Supplementary Note: Sequential edits to a 69-residue helical minibinder against a Bacteroidota GNAT-family acetyltransferase

The target is an acetyltransferase (GNAT) family protein from Bacteroidota, and the chain shown may be one domain of it.

Target sequence: MNTKKINILNYKHDYSHYFEEYNKEWIEKDFSLEPKDKYVLENPEEAIIMSGGKILFAELDGSIIGTVALMKISDEIVELTKMAVGRKWQGLGAGRLLCSSAISEAKKMNFKKIILYSNTRLERALELYRKLGFIELPSEDGMYQRANIKMGISLI

Starting binder sequence: MSELIERVERLLRRFKGNPEKQAFIAYRAEQIAEEARENGFTEEEYKRRLTDAVGGKDKEEAERILSEQ

This is the structural model for those sequences.
Amino acid sequence: MNTKKINILNYKHDYSHYFEEYNKEWIEKDFSLEPKDKYVLENPEEAIIMSGGKILFAELDGSIIGTVALMKISDEIVELTKMAVGRKWQGLGAGRLLCSSAISEAKKMNFKKIILYSNTRLERALELYRKLGFIELPSEDGMYQRANIKMGISLI
Amino acid sequence: MSELIERVERLLRRFKGNPEKQAFIAYRAEQIAEEARENGFTEEEYKRRLTDAVGGKDKEEAERILSEQ
Repeated sequence: MNTKKINILNYKHDYSHYFEEYNKEWIEKDFSLEPKDKYVLENPEEAIIMSGGKILFAELDGSIIGTVALMKISDEIVELTKMAVGRKWQGLGAGRLLCSSAISEAKKMNFKKIILYSNTRLERALELYRKLGFIELPSEDGMYQRANIKMGISLI
Repeated sequence: MSELIERVERLLRRFKGNPEKQAFIAYRAEQIAEEARENGFTEEEYKRRLTDAVGGKDKEEAERILSEQ
């Protein structure tokens, strides 16, 4: 039986192109890349890391296969954003591991709440978020042109 | 209030030559404002959090612009 498993790694500069490429892939396929997304994806250190956030990567057999970011809103609230799993590694549970690891990391960083923005067309992602305890929240229009749902989870 | 709004607009104008970063800062300003309305942040907390969100090499200038009268 296969004993290899997916590992979760912290950000390093050498991984930045995976963050950019995997996220552009799904955004451009199903939506449109907005200018603020382009800034974040091309400048993750300035946009996320230096602002008190965190970026995680999933690794399997020496390959970076997926990523997710926590973008700090306040001392208590963080946005889970830019979750992507490379097309050829989907179906291996990487998305769930990335999301559950992001939740665990947000707790370690003392955030009280995670929010996210998504689209109701992304059915598999919404199913995952609900299984992990995210619930739908009211949202003001216009955060992302591609987004029509806001979700959140209390971290106690 | 109109003074904070004017300072945020001044911050955005500082980045008009970088439309992608300008769009990012605008997003962060609105995101933080939404959470401030829900959780009752003070104006000083809003300014601090937006300054942190601008971050990087532009953080000090953002703090200056948001703190000007």

No laboratory binding results enter this note: the structures and the effects of every edit are computational predictions.

(1) The first candidate carries the edit F41Y, in the loop after binder helix 2. It is predicted to be harmless, performing about as well as the starting design, which remains the current lead. F41 packs against the target's S74, whereas Y41 makes only slight contact with it. The added hydroxyl finds no partner on the target, which may be why the edit brings no gain.

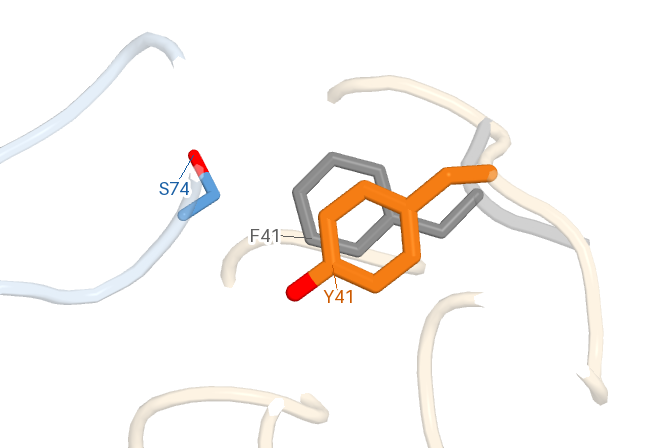
Close-up of F41Y, with the old side chain in gray, the new one in orange and the target's S74 in blue. In every panel, a dashed line is a polar contact in that particular model; a bond that most other predictions lack is treated as absent in the text.

(2) The next candidate tests N39Q, near the end of binder helix 2. The edit is predicted to be tolerated, with no real change from the current lead, which stays as it is. N39 only brushes the target's I77, while the longer Q39 packs against it. A polar amide probably gains little from a greasy isoleucine, so the extra contact need not add predicted affinity.

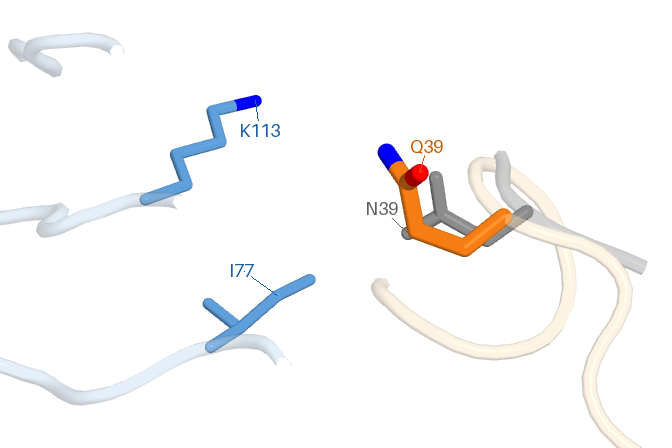
Close-up of N39Q, with the target's I77 and K113.

(3) E34Y replaces an acid on binder helix 2 with a large aromatic. In silico this candidate draws level with the current lead and does not replace it. E34 hydrogen-bonds to the target's Y117 and to the backbone of E140, packs on E140 and M143, and forms a salt bridge with K150, though its charge also sits close to that of E140. Y34 keeps only the packing on E140. Losing the repulsion from E140 may offset part of what is given up, but the contacts alone would suggest a worse result than the one predicted.

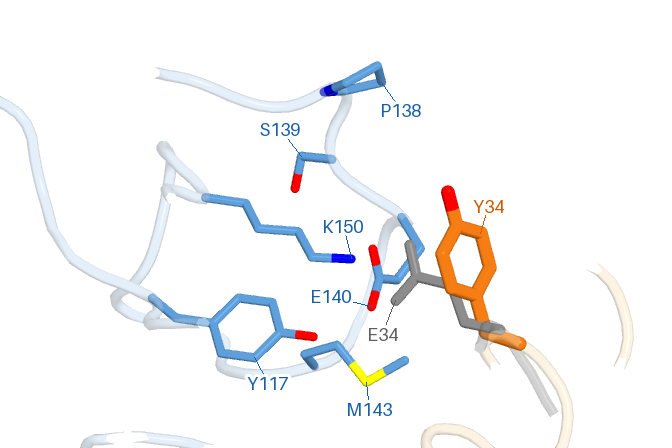
Close-up of E34Y, with the target's Y117, P138, S139, E140, M143 and K150.

(4) F41W returns to the loop position after helix 2, this time with the largest aromatic side chain. The candidate outperforms the current lead in silico, so the edit is kept and the lead now carries W41. F41 packs on the target's S74 alone; W41 packs on both S74 and I77. A likely reason is size, since tryptophan offers more nonpolar surface than phenylalanine or the tyrosine tried earlier. The gain comes even though binder R48 loses its salt bridge with the target's D75 in the new model.

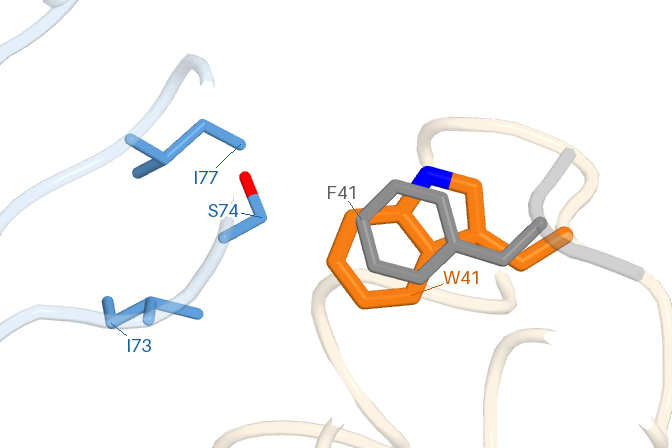
Close-up of F41W, with the target's I73, S74 and I77.

(5) E20L swaps an acid for a nonpolar side chain near the start of binder helix 2. It is predicted to be neutral, and the W41 lead is retained. E20 packs on the target's P35, K38 and Y39 and forms a salt bridge with K38, but it also lies near the like-charged E42. L20 keeps all three packing contacts and has no charge to attract K38 or repel E42. Those two losses plausibly cancel.

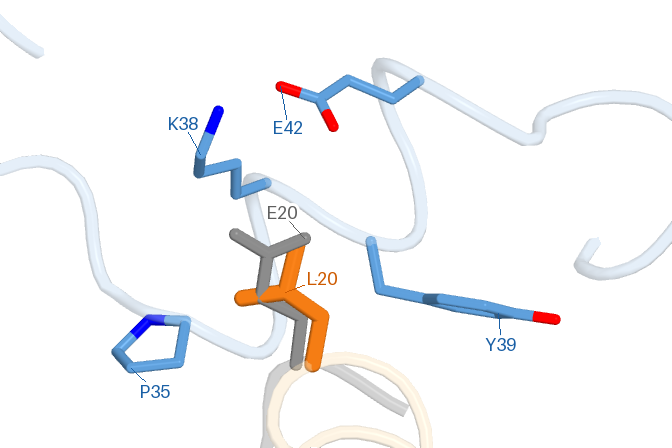
Close-up of E20L, with the target's P35, K38, Y39 and E42.

(6) R49N shortens a side chain on binder helix 3 and removes its positive charge. The edit is predicted to improve binding, and it is carried forward, giving a lead with both W41 and N49. R49 hydrogen-bonds to the target's S74 and packs against it; N49 keeps the packing without the hydrogen bond. The contact list gets shorter, so it does not explain the gain. One possibility is that a small, neutral polar group suits the space beside S74 better than a long charged one.

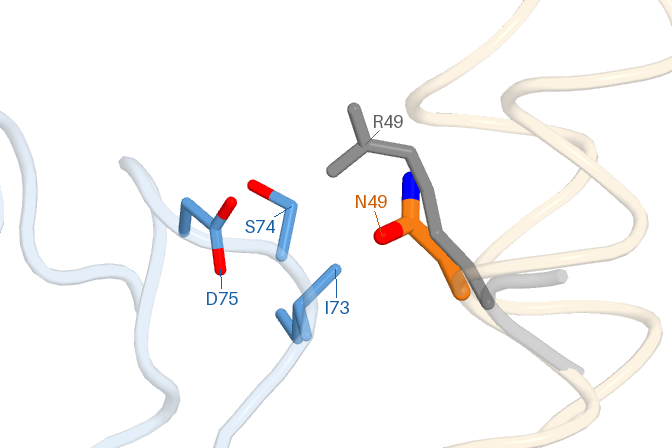
Close-up of R49N, with the target's I73, S74 and D75.

(7) G55N places a side chain on a loop glycine between binder helices 3 and 4. This candidate underperforms the current lead in silico and is dropped. G55 lies lightly against the target's M50 and S51. N55 packs on both, and its side chain hydrogen-bonds to the backbone of M50, yet the neighboring binder K57 loses its salt bridge with the target's E46. The added bulk may disturb a loop that works better with glycine, outweighing the new local contacts.

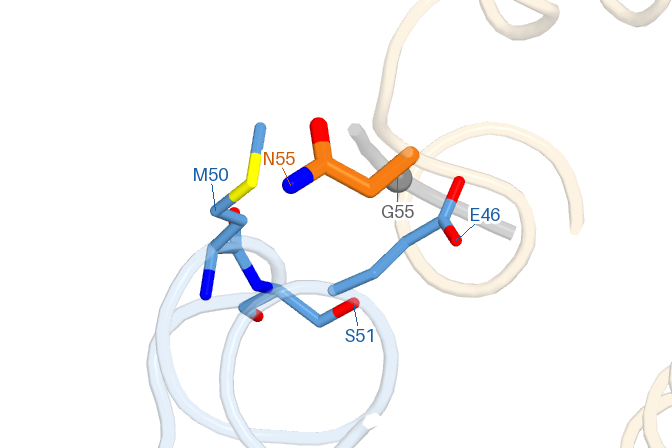
Close-up of G55N, with the target's E46, M50 and S51.

(8) P19M changes the residue at the start of binder helix 2. The edit is predicted to make little difference, and the lead with W41 and N49 stands. P19 has only a marginal contact with the target's P35, and M19 has no lasting contact with the target at all. With so little interaction on either side of the edit, a flat result is unsurprising.

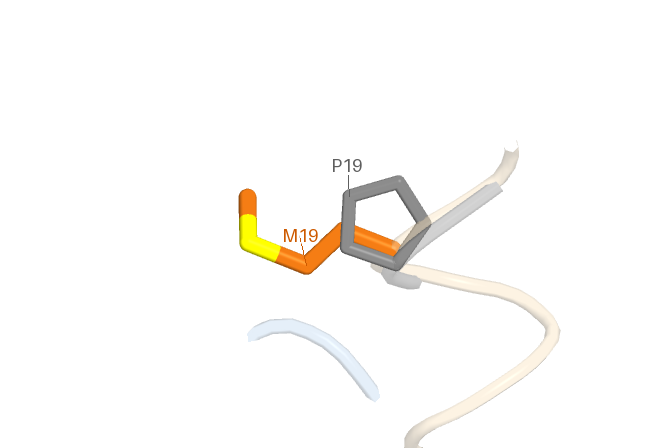
Close-up of P19M, where no target residue is close enough to be drawn.

(9) E30K reverses a charge in the middle of binder helix 2. It is predicted to be tolerated but not advantageous, so E30 stays in the lead. E30 makes only light contact with the target's M143. K30 packs on G142 and M143, and its side chain hydrogen-bonds to the backbone of D141 and G142. Lysine's positive charge should suit a neighborhood containing E140 and D141, but these exposed polar contacts may bring little net benefit in the prediction.

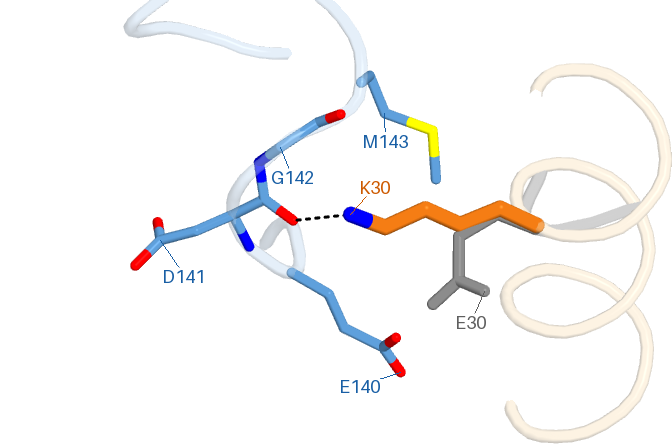
Close-up of E30K, with the target's E140, D141, G142 and M143.

(10) E35D keeps the negative charge on binder helix 2 but shortens the side chain that carries it. The edit is predicted to impair binding, and the current lead is unchanged. E35 packs on the target's I73 and forms a salt bridge with K150. D35 retains both contacts and also packs on I77, so the contacts do not account for the loss. Side-chain length is the plain difference, and the shorter acid may hold the same interactions less comfortably.

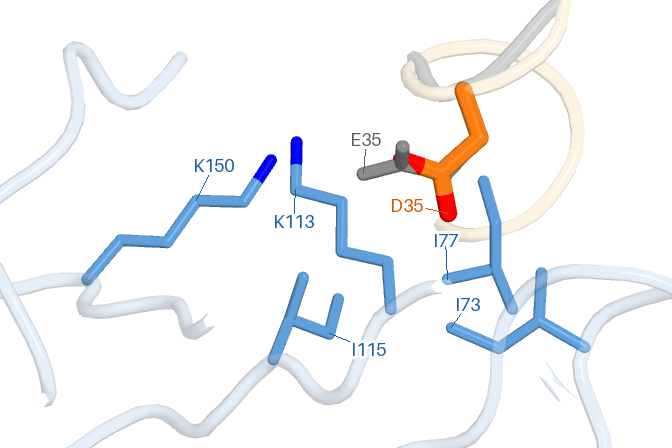
Close-up of E35D, with the target's I73, I77, K113, I115 and K150.

(11) K57N removes a positive charge from the loop leading into binder helix 4. In silico, the candidate is on a par with the current lead, which keeps K57. K57 forms a salt bridge with the target's E46; N57 merely grazes E46 and M50. This salt bridge is perhaps too exposed to weigh heavily in the prediction, although lysine remains the natural match for the acid.

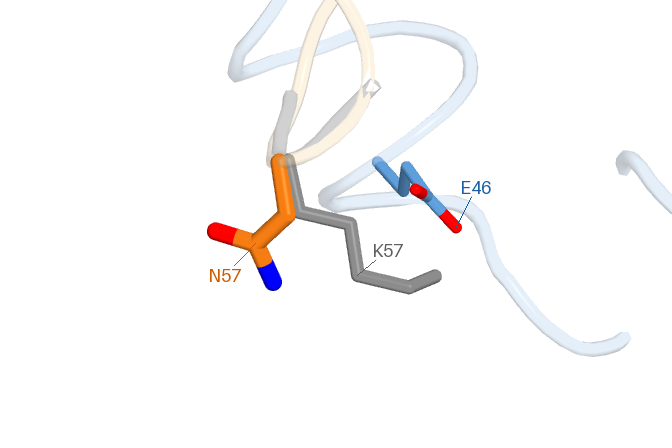
Close-up of K57N, with the target's E46.

(12) Y27M exchanges an aromatic residue on binder helix 2 for a flexible nonpolar one. No meaningful change is predicted, and Y27 remains in the lead. Y27 packs on the target's K36 and Y144 and hydrogen-bonds to E79. M27 still packs on K36 and picks up M143, but gives up Y144 and the hydrogen bond. Methionine's new nonpolar contact may compensate for the lost polar one.

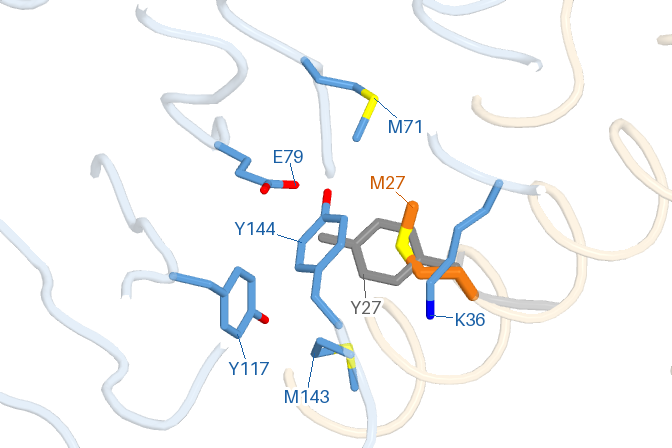
Close-up of Y27M, with the target's K36, M71, E79, Y117, M143 and Y144.

(13) A53L enlarges a small residue on binder helix 3. The edit is predicted to be strongly damaging, falling far behind the current lead, and it is discarded. A53 makes a hydrogen bond from its backbone to the target's S51. L53 keeps that bond and adds packing on K72 and I73, so the listed contacts give no warning of the drop. The likeliest explanation is size: leucine may be too bulky for a place where alanine fits closely.

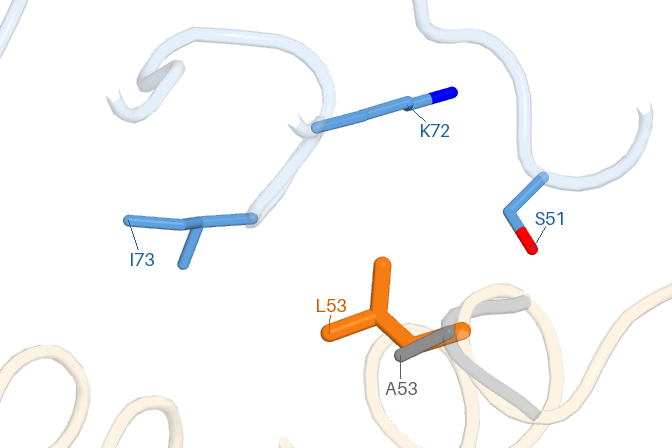
Close-up of A53L, with the target's S51, K72 and I73.

(14) E20L is tested again, now with N49 as well as W41 in the background. Once more it is predicted to be harmless, without displacing the lead. The exchange matches the earlier one: the salt bridge with the target's K38 and the proximity to E42 both disappear, while packing on P35, K38 and Y39 persists. The repeated result supports the view that attraction and repulsion roughly balance at this position.

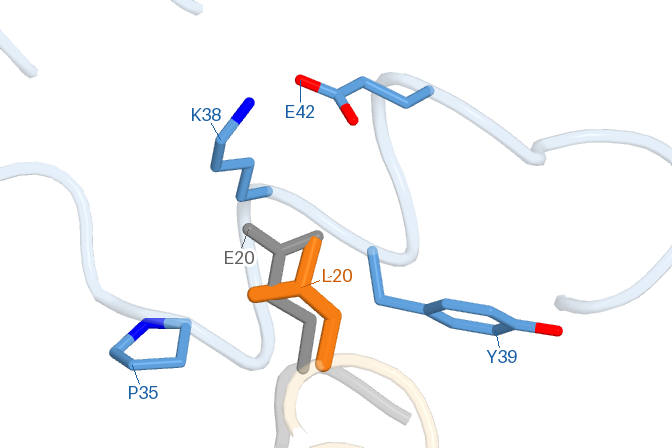
Close-up of E20L in the updated background, with the target's P35, K38, Y39 and E42.

(15) D52A removes an acidic side chain from binder helix 3. The candidate is predicted to bind about as well as the current lead, which continues with D52. D52 has slight contact with the target's S51, and A52 forms a backbone hydrogen bond to that same residue. A backbone bond does not depend on the acid, which may be why losing the carboxylate costs nothing noticeable.

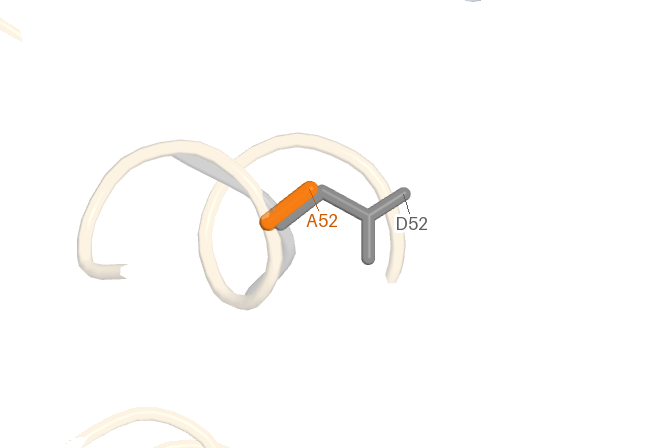
Close-up of D52A, where no target residue is close enough to be drawn.

(16) E20K puts a positive charge where leucine has already been tried. It too is predicted to be neutral, and E20 is kept. The salt bridge changes partner: E20 pairs with the target's K38, whereas K20 pairs with E42. Packing on K38 and Y39 remains, but the contact with P35 goes. Because the target offers both charges here, either sign can find a partner and neither seems to gain an advantage.

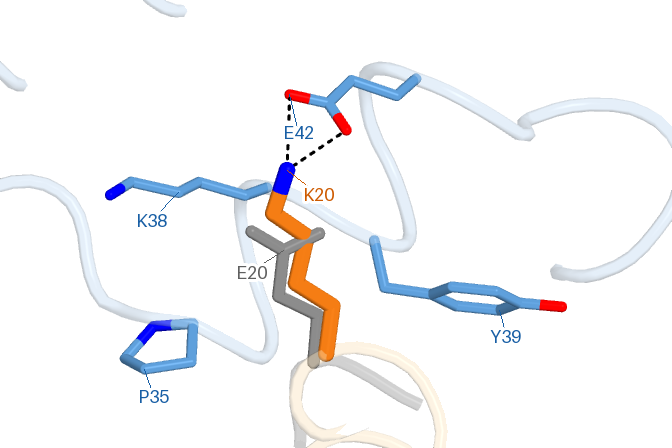
Close-up of E20K, with the target's P35, K38, Y39 and E42.

(17) F24I trims an aromatic residue on binder helix 2 to a smaller nonpolar one. The edit is predicted to be tolerated, leaving the current lead in place. F24 packs on the target's K36, Y39, V40, A47 and M71; I24 holds on to K36, Y39 and V40 but no longer reaches A47 or M71. Isoleucine probably preserves enough nonpolar contact to avoid a visible penalty.

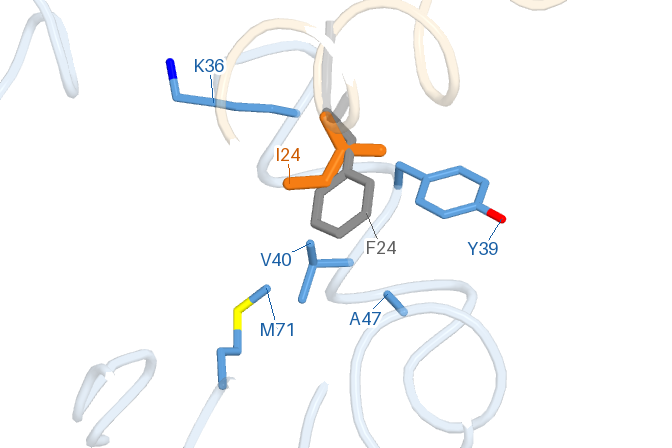
Close-up of F24I, with the target's K36, Y39, V40, A47 and M71.

(18) E6R reverses a charge on binder helix 1. Predicted performance is essentially unchanged, and the lead keeps E6. Neither E6 nor R6 has a steady contact with the target, so this swap has no direct route to a better interface.

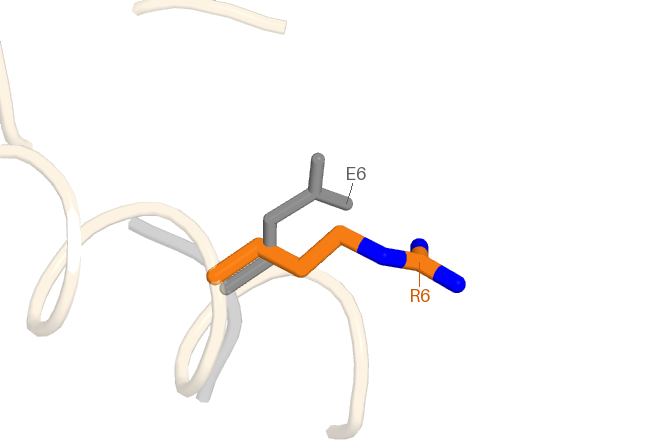
Close-up of E6R, where no target residue is close enough to be drawn.

(19) E35Q neutralizes the helix 2 acid while nearly preserving its length. It neither stabilizes nor destabilizes the predicted complex to any clear degree, so the lead is not replaced. E35 packs on the target's I73 and forms a salt bridge with K150; Q35 loses the salt bridge but packs on I73 and I77. Set beside the poorer result for E35D, this suggests that length may matter more than charge at this position.

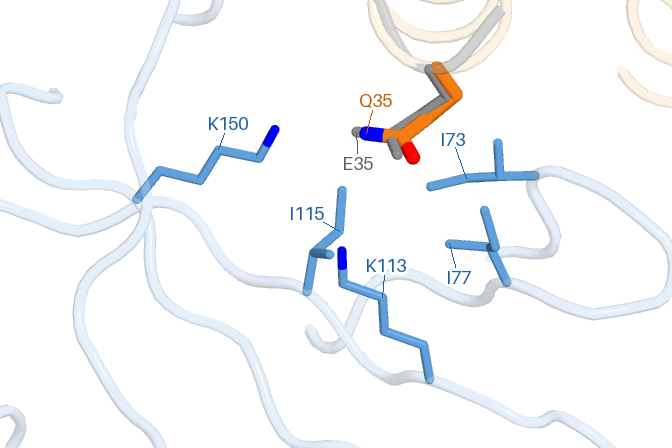
Close-up of E35Q, with the target's I73, I77, K113, I115 and K150.

The best design overall is the lead carrying F41W and R49N, which is predicted to improve on the starting design. Its interface is modelled with confidence, but whether it binds in reality is unknown.

Final binder sequence: MSELIERVERLLRRFKGNPEKQAFIAYRAEQIAEEARENGWTEEEYKRNLTDAVGGKDKEEAERILSEQ

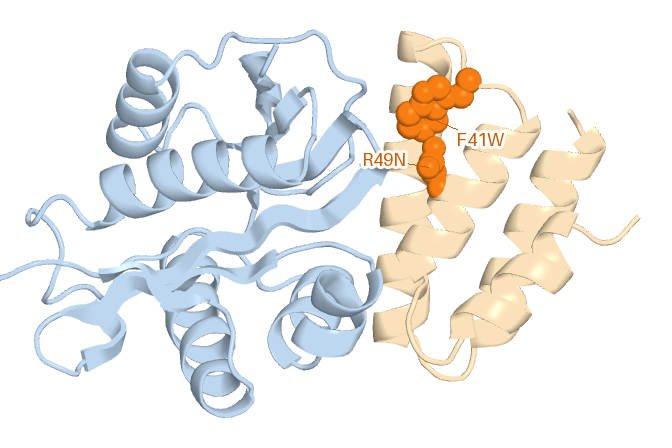
The whole final complex, with the target in pale blue, the binder in pale orange and the side chains that differ from the start as orange spheres.

What this target wants, according to the predictions, is a binder whose helix 2 supplies most of the contacts, backed by the loop after it and by helix 3. At position 41, a large aromatic is favored beside S74: tryptophan outperforms phenylalanine, while tyrosine brings no gain. Its added contact with I77 is absent from the final model, so that contact is an uncertain explanation. At position 49, a short, neutral polar residue is favored over arginine, for reasons the contacts leave open.

Along helix 2, position 24 suits a nonpolar side chain against K36, Y39 and V40, and isoleucine serves about as well as phenylalanine. Position 35 favors the length of glutamate or glutamine over the shorter aspartate. Position 20 accepts acidic, basic or nonpolar residues, while positions 27, 30 and 34 each tolerate the one replacement tried. Charge matching with K38, E46, E140 and K150 is sensible chemistry, yet losing individual salt bridges often costs little here.

The clearest thing to avoid is bulk at position 53, where alanine is strongly preferred to leucine. Glycine is likewise preferred to asparagine at position 55. Both unfavorable edits add contacts with the target, so the broader lesson is that a longer contact list does not guarantee a better predicted binder: a new side chain must also fit its surroundings.